The starting design was a helical minibinder of 70 residues that rested its first and third helices against a rubrerythrin family protein from Eubacteriales.

Target sequence: MMNRKNGPMPRRAEPERQVIAVTDPSPYPPVEVDQKNTHLLVPLSLDLASASGELTAIYQYIYQSILLQESYPVIADTLRRIAIVEMHHMNILGQIMVKLGGSPRAISQFGGRATPWNGTMPSYTKEIKQMLQVDLKSEQDTYHRYLLQAHRISDPNISSILRRIALDEEIHIKIFERFLTEL

Starting binder sequence: DIKTKIIEKIDSILDKIEESKKSGKKSFTKEDMDKLEKIIERLIEIYKNKPSFVPTLQALLSDLKELKEQ

Predicted starting complex, target first:
């Protein structure tokens, strides 16, 4: 149905301001794995469905964007667009898990235990400074985890994907730092 | 920045263990790896109420356990 019926208005004038970029411009590497390897499903399940995984980030940023839409529309729009980037990350991680012989269930695995993702994992703070502080800390932890995983995982296809995903997280860190400074 | 220092320190030790195994030099005993495992487990307990960092510690612990099994 929808395509763009409101395509390029000229521009409406042109935007007098530019939309904040939320993703690195380089392409994502191909989603490949060297071989099926179910041992790698454990760390990837943490990336997908742990309390600091992609699913938590997606919902947390959408929650925040809904609450901030009227008072801080630029921040709300940016959070929504970041959430879309995290959905892309989740899709890539899920495809890797399938190629490794697993399933991208919303369940994190550690120590032989499985923890379903649940709605208590996102932060529900309502004050914008606290929201942005939580987001910054989560993005920093996630950035360092992706770099750590990229260093330690020997499959170069997976390692290069994790390094590329980390570039997006680094951009998100800078965005949240800027918002906190300008707030 | 204590979190970054924790990650870098443990990651460096894991690198040295991995190099020791690949080179055939047994610079790290099973007892050394058991001590590191207990340290990481203690860190997970310390940070249990800060969930954004726990998965990073879990990843480090999982890697150490794999190295112990090699």
């Amino acid at each position: 149905m929808m395509n763009r019926k409101n395509g390029p208005m000229p521009r409406r004038a042109e935007p007098e301001r530019q939309v904040i970029a939320v993703t690195d411009p380089s392409p994502y590497p191909p989603v490949e794995v060297d071989q099926k390897n179910t041992h790698l499903l454990v760390p990837l399940s943490l990336d997908l469905a742990s309390a600091s995984g992609e699913l938590t980030a997606i919902y947390q940023y959408i929650y925040q964007s809904i609450l901030l839409q009227e008072s801080y529309p630029v921040i709300a729009d940016t959070l929504r667009r970041i959430a879309i980037v995290e959905m892309h990350h989740m899709n890539i991680l899920g495809q890797i898990m399938v190629k490794l012989g697993g399933s991208p269930r919303a369940i994190s695995q550690f120590g032989g235990r499985a923890t379903p993702w649940n709605g208590t994992m996102p932060s529900y703070t309502k004050e914008i400074k606290q929201m942005l502080q939580v987001d910054l800390k989560s993005e920093q932890d996630t950035y360092h985890r992706y770099l750590l995983q990229a260093h330690r995982i020997s499959d170069p296809n997976i390692s290069s994907i994790l390094r590329r995903i980390a570039l997006d997280e680094e951009i998100h860190i800078k965005i949240f730092e800027r918002f906190l400074t300008e707030l | 920045d204590i979190k970054t220092k924790i990650i870098e320190k443990i990651d460096s030790i894991l690198d040295k263990i991995e190099e020791s195994k690949k080179s055939g030099k047994k610079s790290f005993t099973k007892e050394d790896m058991d001590k590191l495992e207990k340290i990481i487990e203690r860190l997970i307990e310390i940070y249990k109420n800060k969930p954004s960092f726990v998965p990073t510690l879990q990843a480090l612990l999982s890697d150490l356990k794999e190295l112990k099994e090699q």

Every structure and change in binding described here was predicted by computer, and none was measured.

The binder's first helix made largely charged contacts: Lys3 formed a salt bridge with target Asp141, while Asp11, Asp15 and Glu18 paired with target Arg152. Its third helix lay across the same target helix, from Asp141 past Arg145 and Leu148 to Arg152, and also reached the target's Phe110 and a loop carrying Ser50 and Ser52. Each mutant was made from, and compared with, the current lead, meaning the best design up to that point.

## Mutant 1: position 44

The first mutant had valine in place of Ile44, a second-helix residue that only grazed target Phe110. Predicted binding was about the same, and the starting design remained the current lead. Valine, one carbon smaller, made no steady target contact, so the original touch probably contributed little.

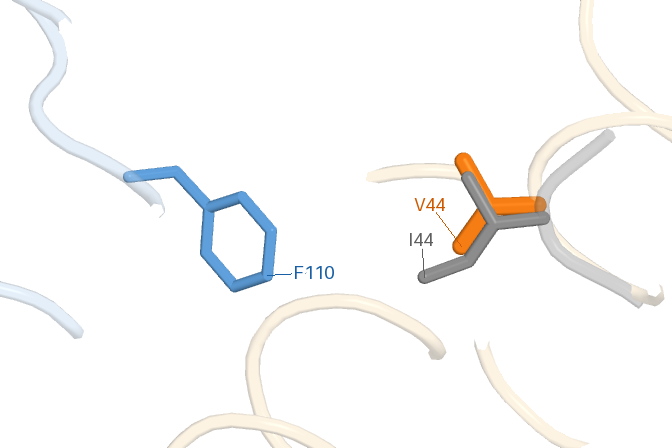
Valine (orange) in place of Ile44 (gray), with target Phe110 (blue). Here and below, any dashes link polar atoms that lie close in one sampled model; the discussion ignores those that don't recur across predictions.

## Mutant 2: positions 18 and 51

This mutant combined leucine in place of Glu18 with valine in place of Pro51. Glu18 had a salt bridge to target Arg152, and Pro51 brushed target Ala51 and Ser52. The pair underperformed in silico and was dropped. The model could not place this binder reliably. Losing a charge pair or a rigid proline at the start of the third helix could each have mattered, but their effects were not separated.

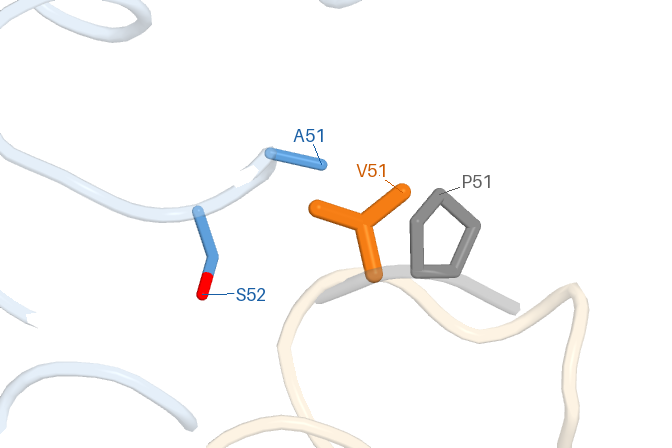
Valine in place of Pro51, overlaid on the earlier pose, with target Ala51 and Ser52.

## Mutant 3: position 60

Next came isoleucine in place of Leu60, which lay against target Leu148 from the middle of the third helix. The result was a poorer predicted binder, and leucine stayed. No dependable pose emerged. Isoleucine matches leucine in size but branches nearer the backbone, which suggested that shape mattered here as well as hydrophobicity.

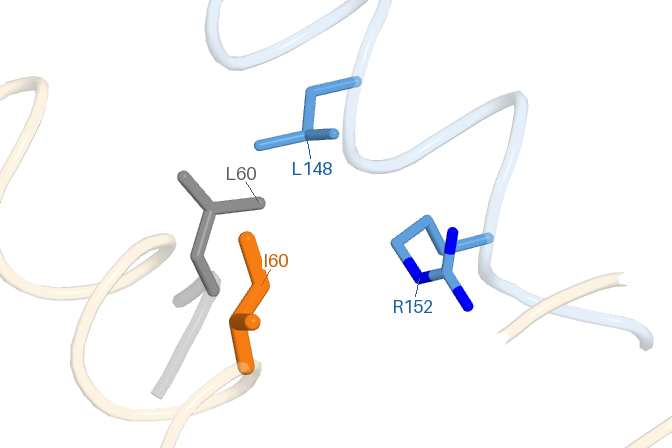
Isoleucine in place of Leu60, overlaid on the earlier pose, with target Leu148 and Arg152.

## Mutant 4: position 60

Proline in place of Leu60 altered the same contact with target Leu148. This mutant was predicted to bind more weakly and was set aside. Its placement was uncertain, but proline lacks leucine's reach and cannot donate a backbone hydrogen bond, so it may have disturbed both the packing and the helix.

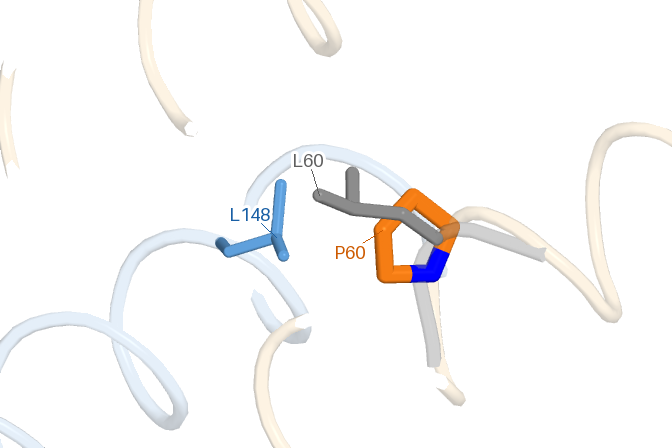
Proline in place of Leu60, overlaid on the earlier pose, with target Leu148.

## Mutant 5: positions 52 and 53

Two neighbors changed together, with lysine in place of binder Ser52 and tyrosine in place of Phe53. Both old residues touched target Asp141, and the serine also hydrogen-bonded to it and made a backbone hydrogen bond with the target's own Ser52. By the model, the mutant was less likely to bind, and it was not kept. There was no trustworthy pose to inspect. Although lysine could in principle pair with aspartate, either larger side chain may have crowded this spot.

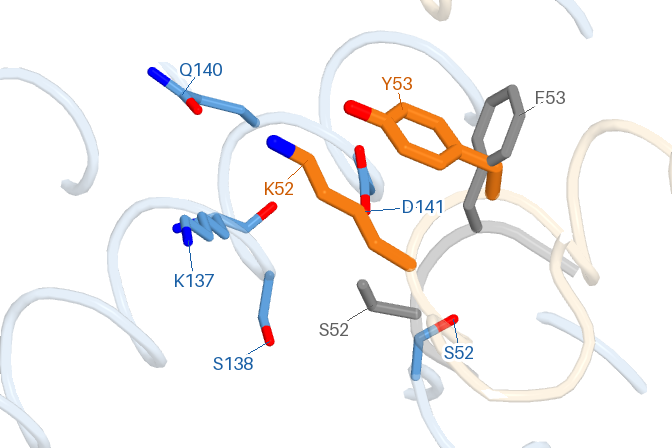
Lysine and tyrosine in place of binder Ser52 and Phe53, overlaid on the earlier pose, with target Ser52, Lys137, Ser138, Gln140 and Asp141.

## Mutant 6: position 62

This substitution put histidine in place of Ser62, a third-helix residue that just reached target Val42. The mutant outperformed the starting design in silico by a wide margin and became the current lead.

His62 settled against target Val42 and Pro43 and hydrogen-bonded to the backbone of target His39. Binder Gln58 gained contact with target Leu46, and binder Glu66 now touched and hydrogen-bonded to His39, although binder Asp63 lost its packing against target Arg152. Histidine offers both a flat ring and polar nitrogens, and it probably anchored the binder to a target helix that serine was too short to engage.

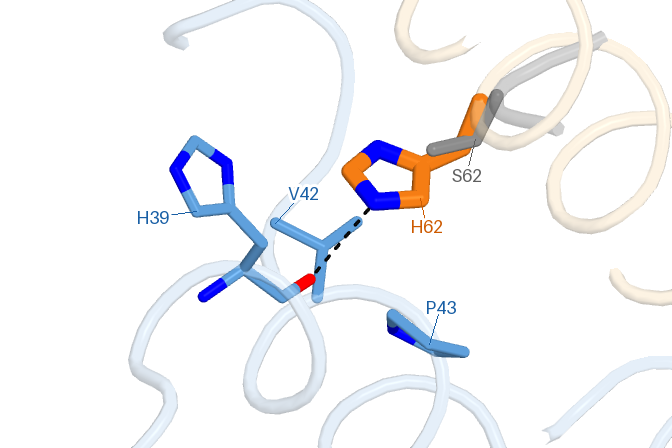
Histidine in place of Ser62, with target His39, Val42 and Pro43.

## Mutant 7: position 55

Aspartate was tried in place of Pro55, whose ring sat against target Ser50 and Arg145. The mutant was expected to be a much weaker binder, so proline was retained. Asp55 hydrogen-bonded to target Ser50 and Ser52, but the ring's packing was gone. Binder Lys3 also lost its salt bridge to target Asp141, and binder Ser52 lost contacts with target Ser52 and Ser138. New hydrogen bonds apparently could not make up for the fit of a rigid, nonpolar ring.

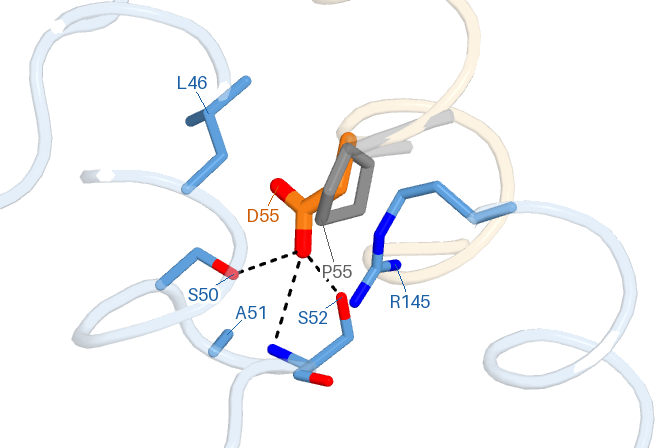
Aspartate in place of Pro55, with target Leu46, Ser50, Ala51, Ser52 and Arg145.

## Mutant 8: positions 59 and 67

Here arginine stood in place of both Ala59, which lightly touched target Leu46 and Gln149, and Leu67, which skimmed target Arg152. This was a far poorer predicted binder, and neither substitution was carried forward. The model found no convincing arrangement. Long, positive side chains might have been crowded or repelled on a face bearing target Arg145 and Arg152, though neither could be blamed individually.

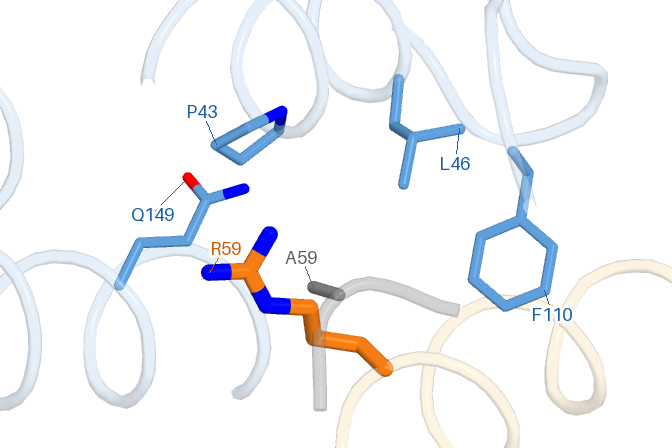
Arginine in place of Ala59, with target Pro43, Leu46, Phe110 and Gln149.

## Mutant 9: position 4

On the first helix, leucine went in place of Thr4, which had only a glancing contact with target His144. Predicted to bind more tightly, this mutant became the current lead, carrying both Leu4 and His62. The leucine lay against His144, and binder Phe53 gained a backbone hydrogen bond with target Asp141. The longer nonpolar side chain likely covered more of the histidine ring, and leucine also suits a helix better than threonine does.

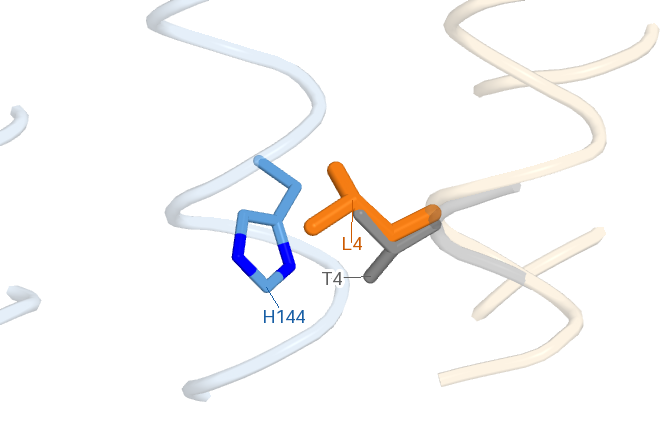
Leucine in place of Thr4, with target His144.

## Mutant 10: position 44

Methionine in place of Ile44 revisited the faint contact with target Phe110. The mutant performed about as well as the current lead in silico and did not replace it. The flexible methionine did pack against Phe110, but that added contact brought no evident benefit.

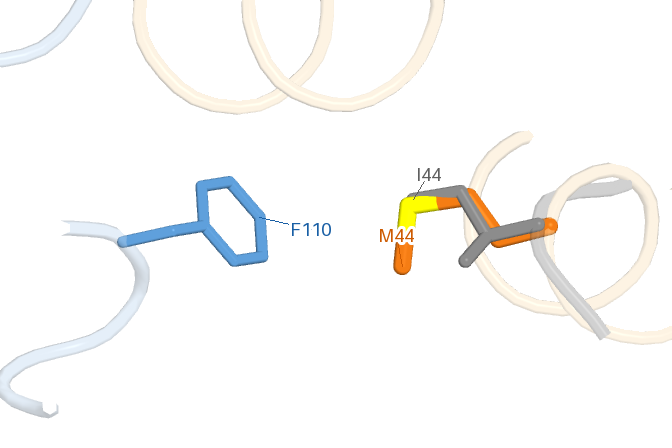
Methionine in place of Ile44, with target Phe110.

## Mutant 11: position 61

This mutant carried arginine in place of Leu61, which rested on target Phe110. It was expected to be a weaker binder and was discarded. Arginine still lay against Phe110, so the contacts alone did not explain the result. Possibly a charged group was costlier than leucine to shield from water beside the aromatic ring.

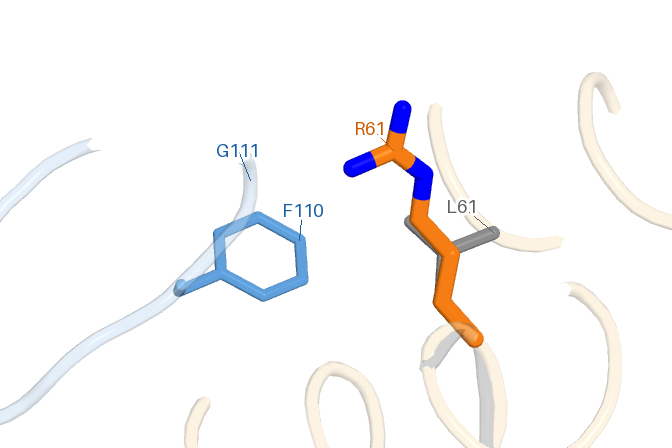
Arginine in place of Leu61, with target Phe110 and Gly111.

## Mutant 12: position 55

Alanine in place of Pro55 changed the residue facing target Ser50 and Arg145. The model judged this mutant far less likely to bind, and the current lead stood. No reliable pose was obtained. Since uncharged alanine had fared badly too, aspartate's charge seemed an incomplete explanation at this position, and proline's shape and stiffness were probably what counted.

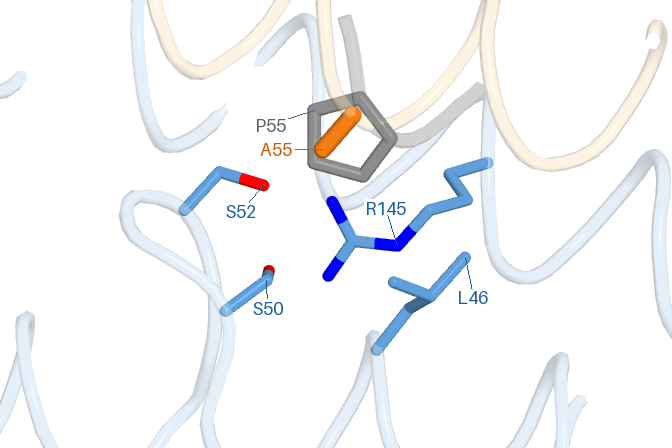
Alanine in place of Pro55, with target Leu46, Ser50, Ser52 and Arg145.

## Mutant 13: positions 60 and 66

Glutamine in place of Leu60 was paired with histidine in place of Glu66. Leu60 had met target Leu148, while Glu66 had touched and hydrogen-bonded to target His39. The mutant underperformed heavily in silico and was not kept. Its position on the target was unresolved. A cost from polar glutamine would fit the earlier results at position 60, but losing Glu66 may also have contributed.

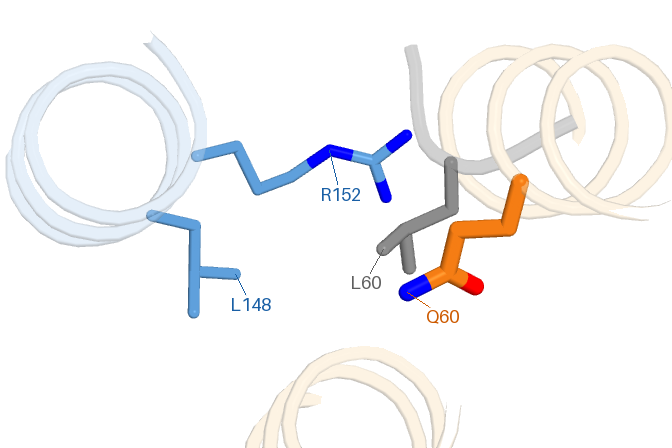
Glutamine in place of Leu60, with target Leu148 and Arg152.

## Mutant 14: position 58

Phenylalanine was put in place of Gln58, which spanned target Leu46 and Phe110. Binding was predicted to be much weaker, so glutamine stayed. The new ring touched Phe110 but no longer Leu46. Binder Lys3 lost packing against target Asp141, while binder Asp63 regained it against target Arg152. These modest shifts did not fully explain so large a drop, though a bulky ring may have been unable to bridge two surfaces as flexible glutamine did.

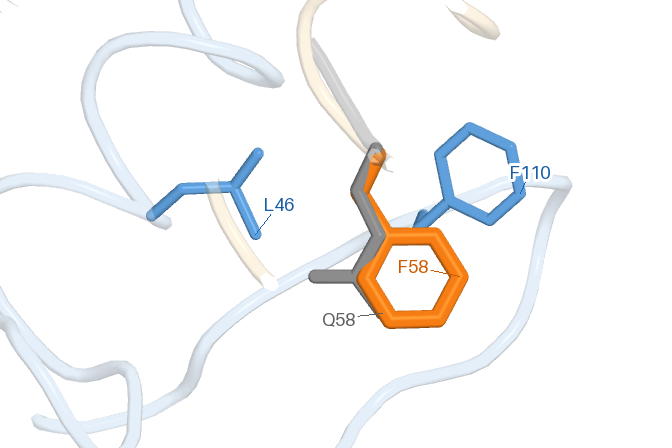
Phenylalanine in place of Gln58, with target Leu46 and Phe110.

## Mutant 15: positions 59 and 65

This mutant had isoleucine in place of Ala59 and arginine in place of Lys65. Ala59 had been at the edge of contact with target Leu46 and Gln149, and Lys65 had no steady partner on the target. The combination was a better predicted binder and became the current lead.

Ile59 nestled against target Pro43, Arg145 and Gln149, Arg65 grazed target Phe110 and Gly111, and binder Asp63 packed against target Arg152 again. Isoleucine plausibly filled space between two target helices without adding the charge that arginine had brought there. Neither substitution was tested alone, however, so the gain belonged to the pair.

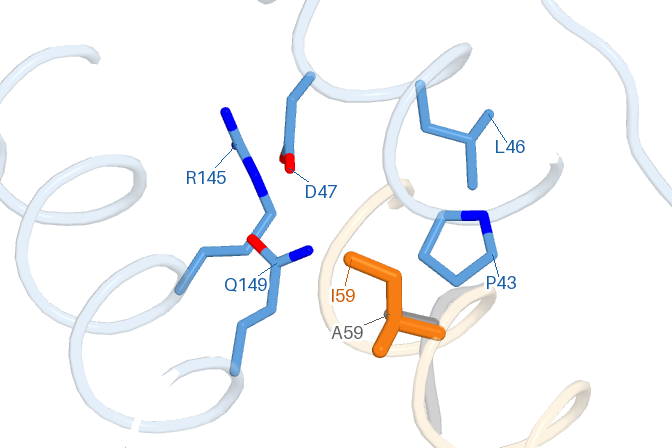
Isoleucine in place of Ala59, with target Pro43, Leu46, Asp47, Arg145 and Gln149.

## The final design and its lessons

Mutant 15 was the best design overall and a far better predicted binder than the starting design. It carried leucine in place of Thr4, isoleucine in place of Ala59, histidine in place of Ser62 and arginine in place of Lys65.

Final binder sequence: DIKLKIIEKIDSILDKIEESKKSGKKSFTKEDMDKLEKIIERLIEIYKNKPSFVPTLQILLHDLRELKEQ

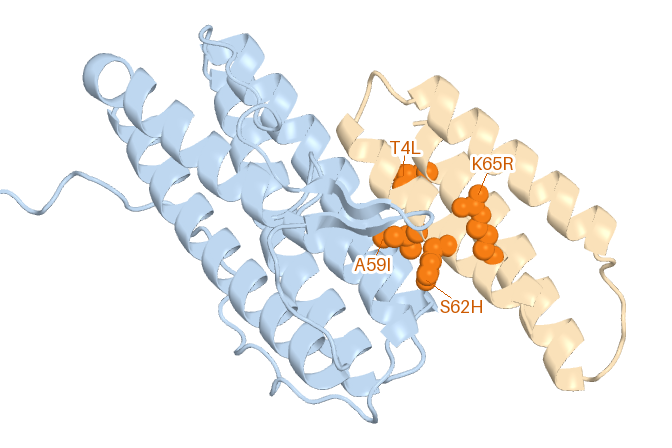
The whole final complex, with the target in pale blue, the binder in pale orange and the side chains that differ from the start as orange spheres.

The predictions favored keeping the established contacts and extending side chains that had only just reached the target. The clearest cases were histidine at binder position 62, against target His39, Val42 and Pro43, and leucine at position 4, against target His144. Isoleucine at 59 was favored together with arginine at 65, whereas neither substitution at 44 mattered much.

The third helix carried most of the modelled interface. It was best served by rigid proline at 55, flexible glutamine at 58, and nonpolar leucines at 60 and 61, facing target Leu148 and Phe110 respectively. Around these, binder Lys3, Ser52 and Phe53 met target Asp141, binder Glu66 met target His39, and acidic residues at binder positions 11, 15, 18 and 63 surrounded target Arg152, though none of these was tested singly.

The predictions argued against replacing Pro55 or Leu60, even with something as similar as isoleucine for leucine, and against phenylalanine at 58, arginine at 61, larger residues at both 52 and 53, or paired arginines at 59 and 67.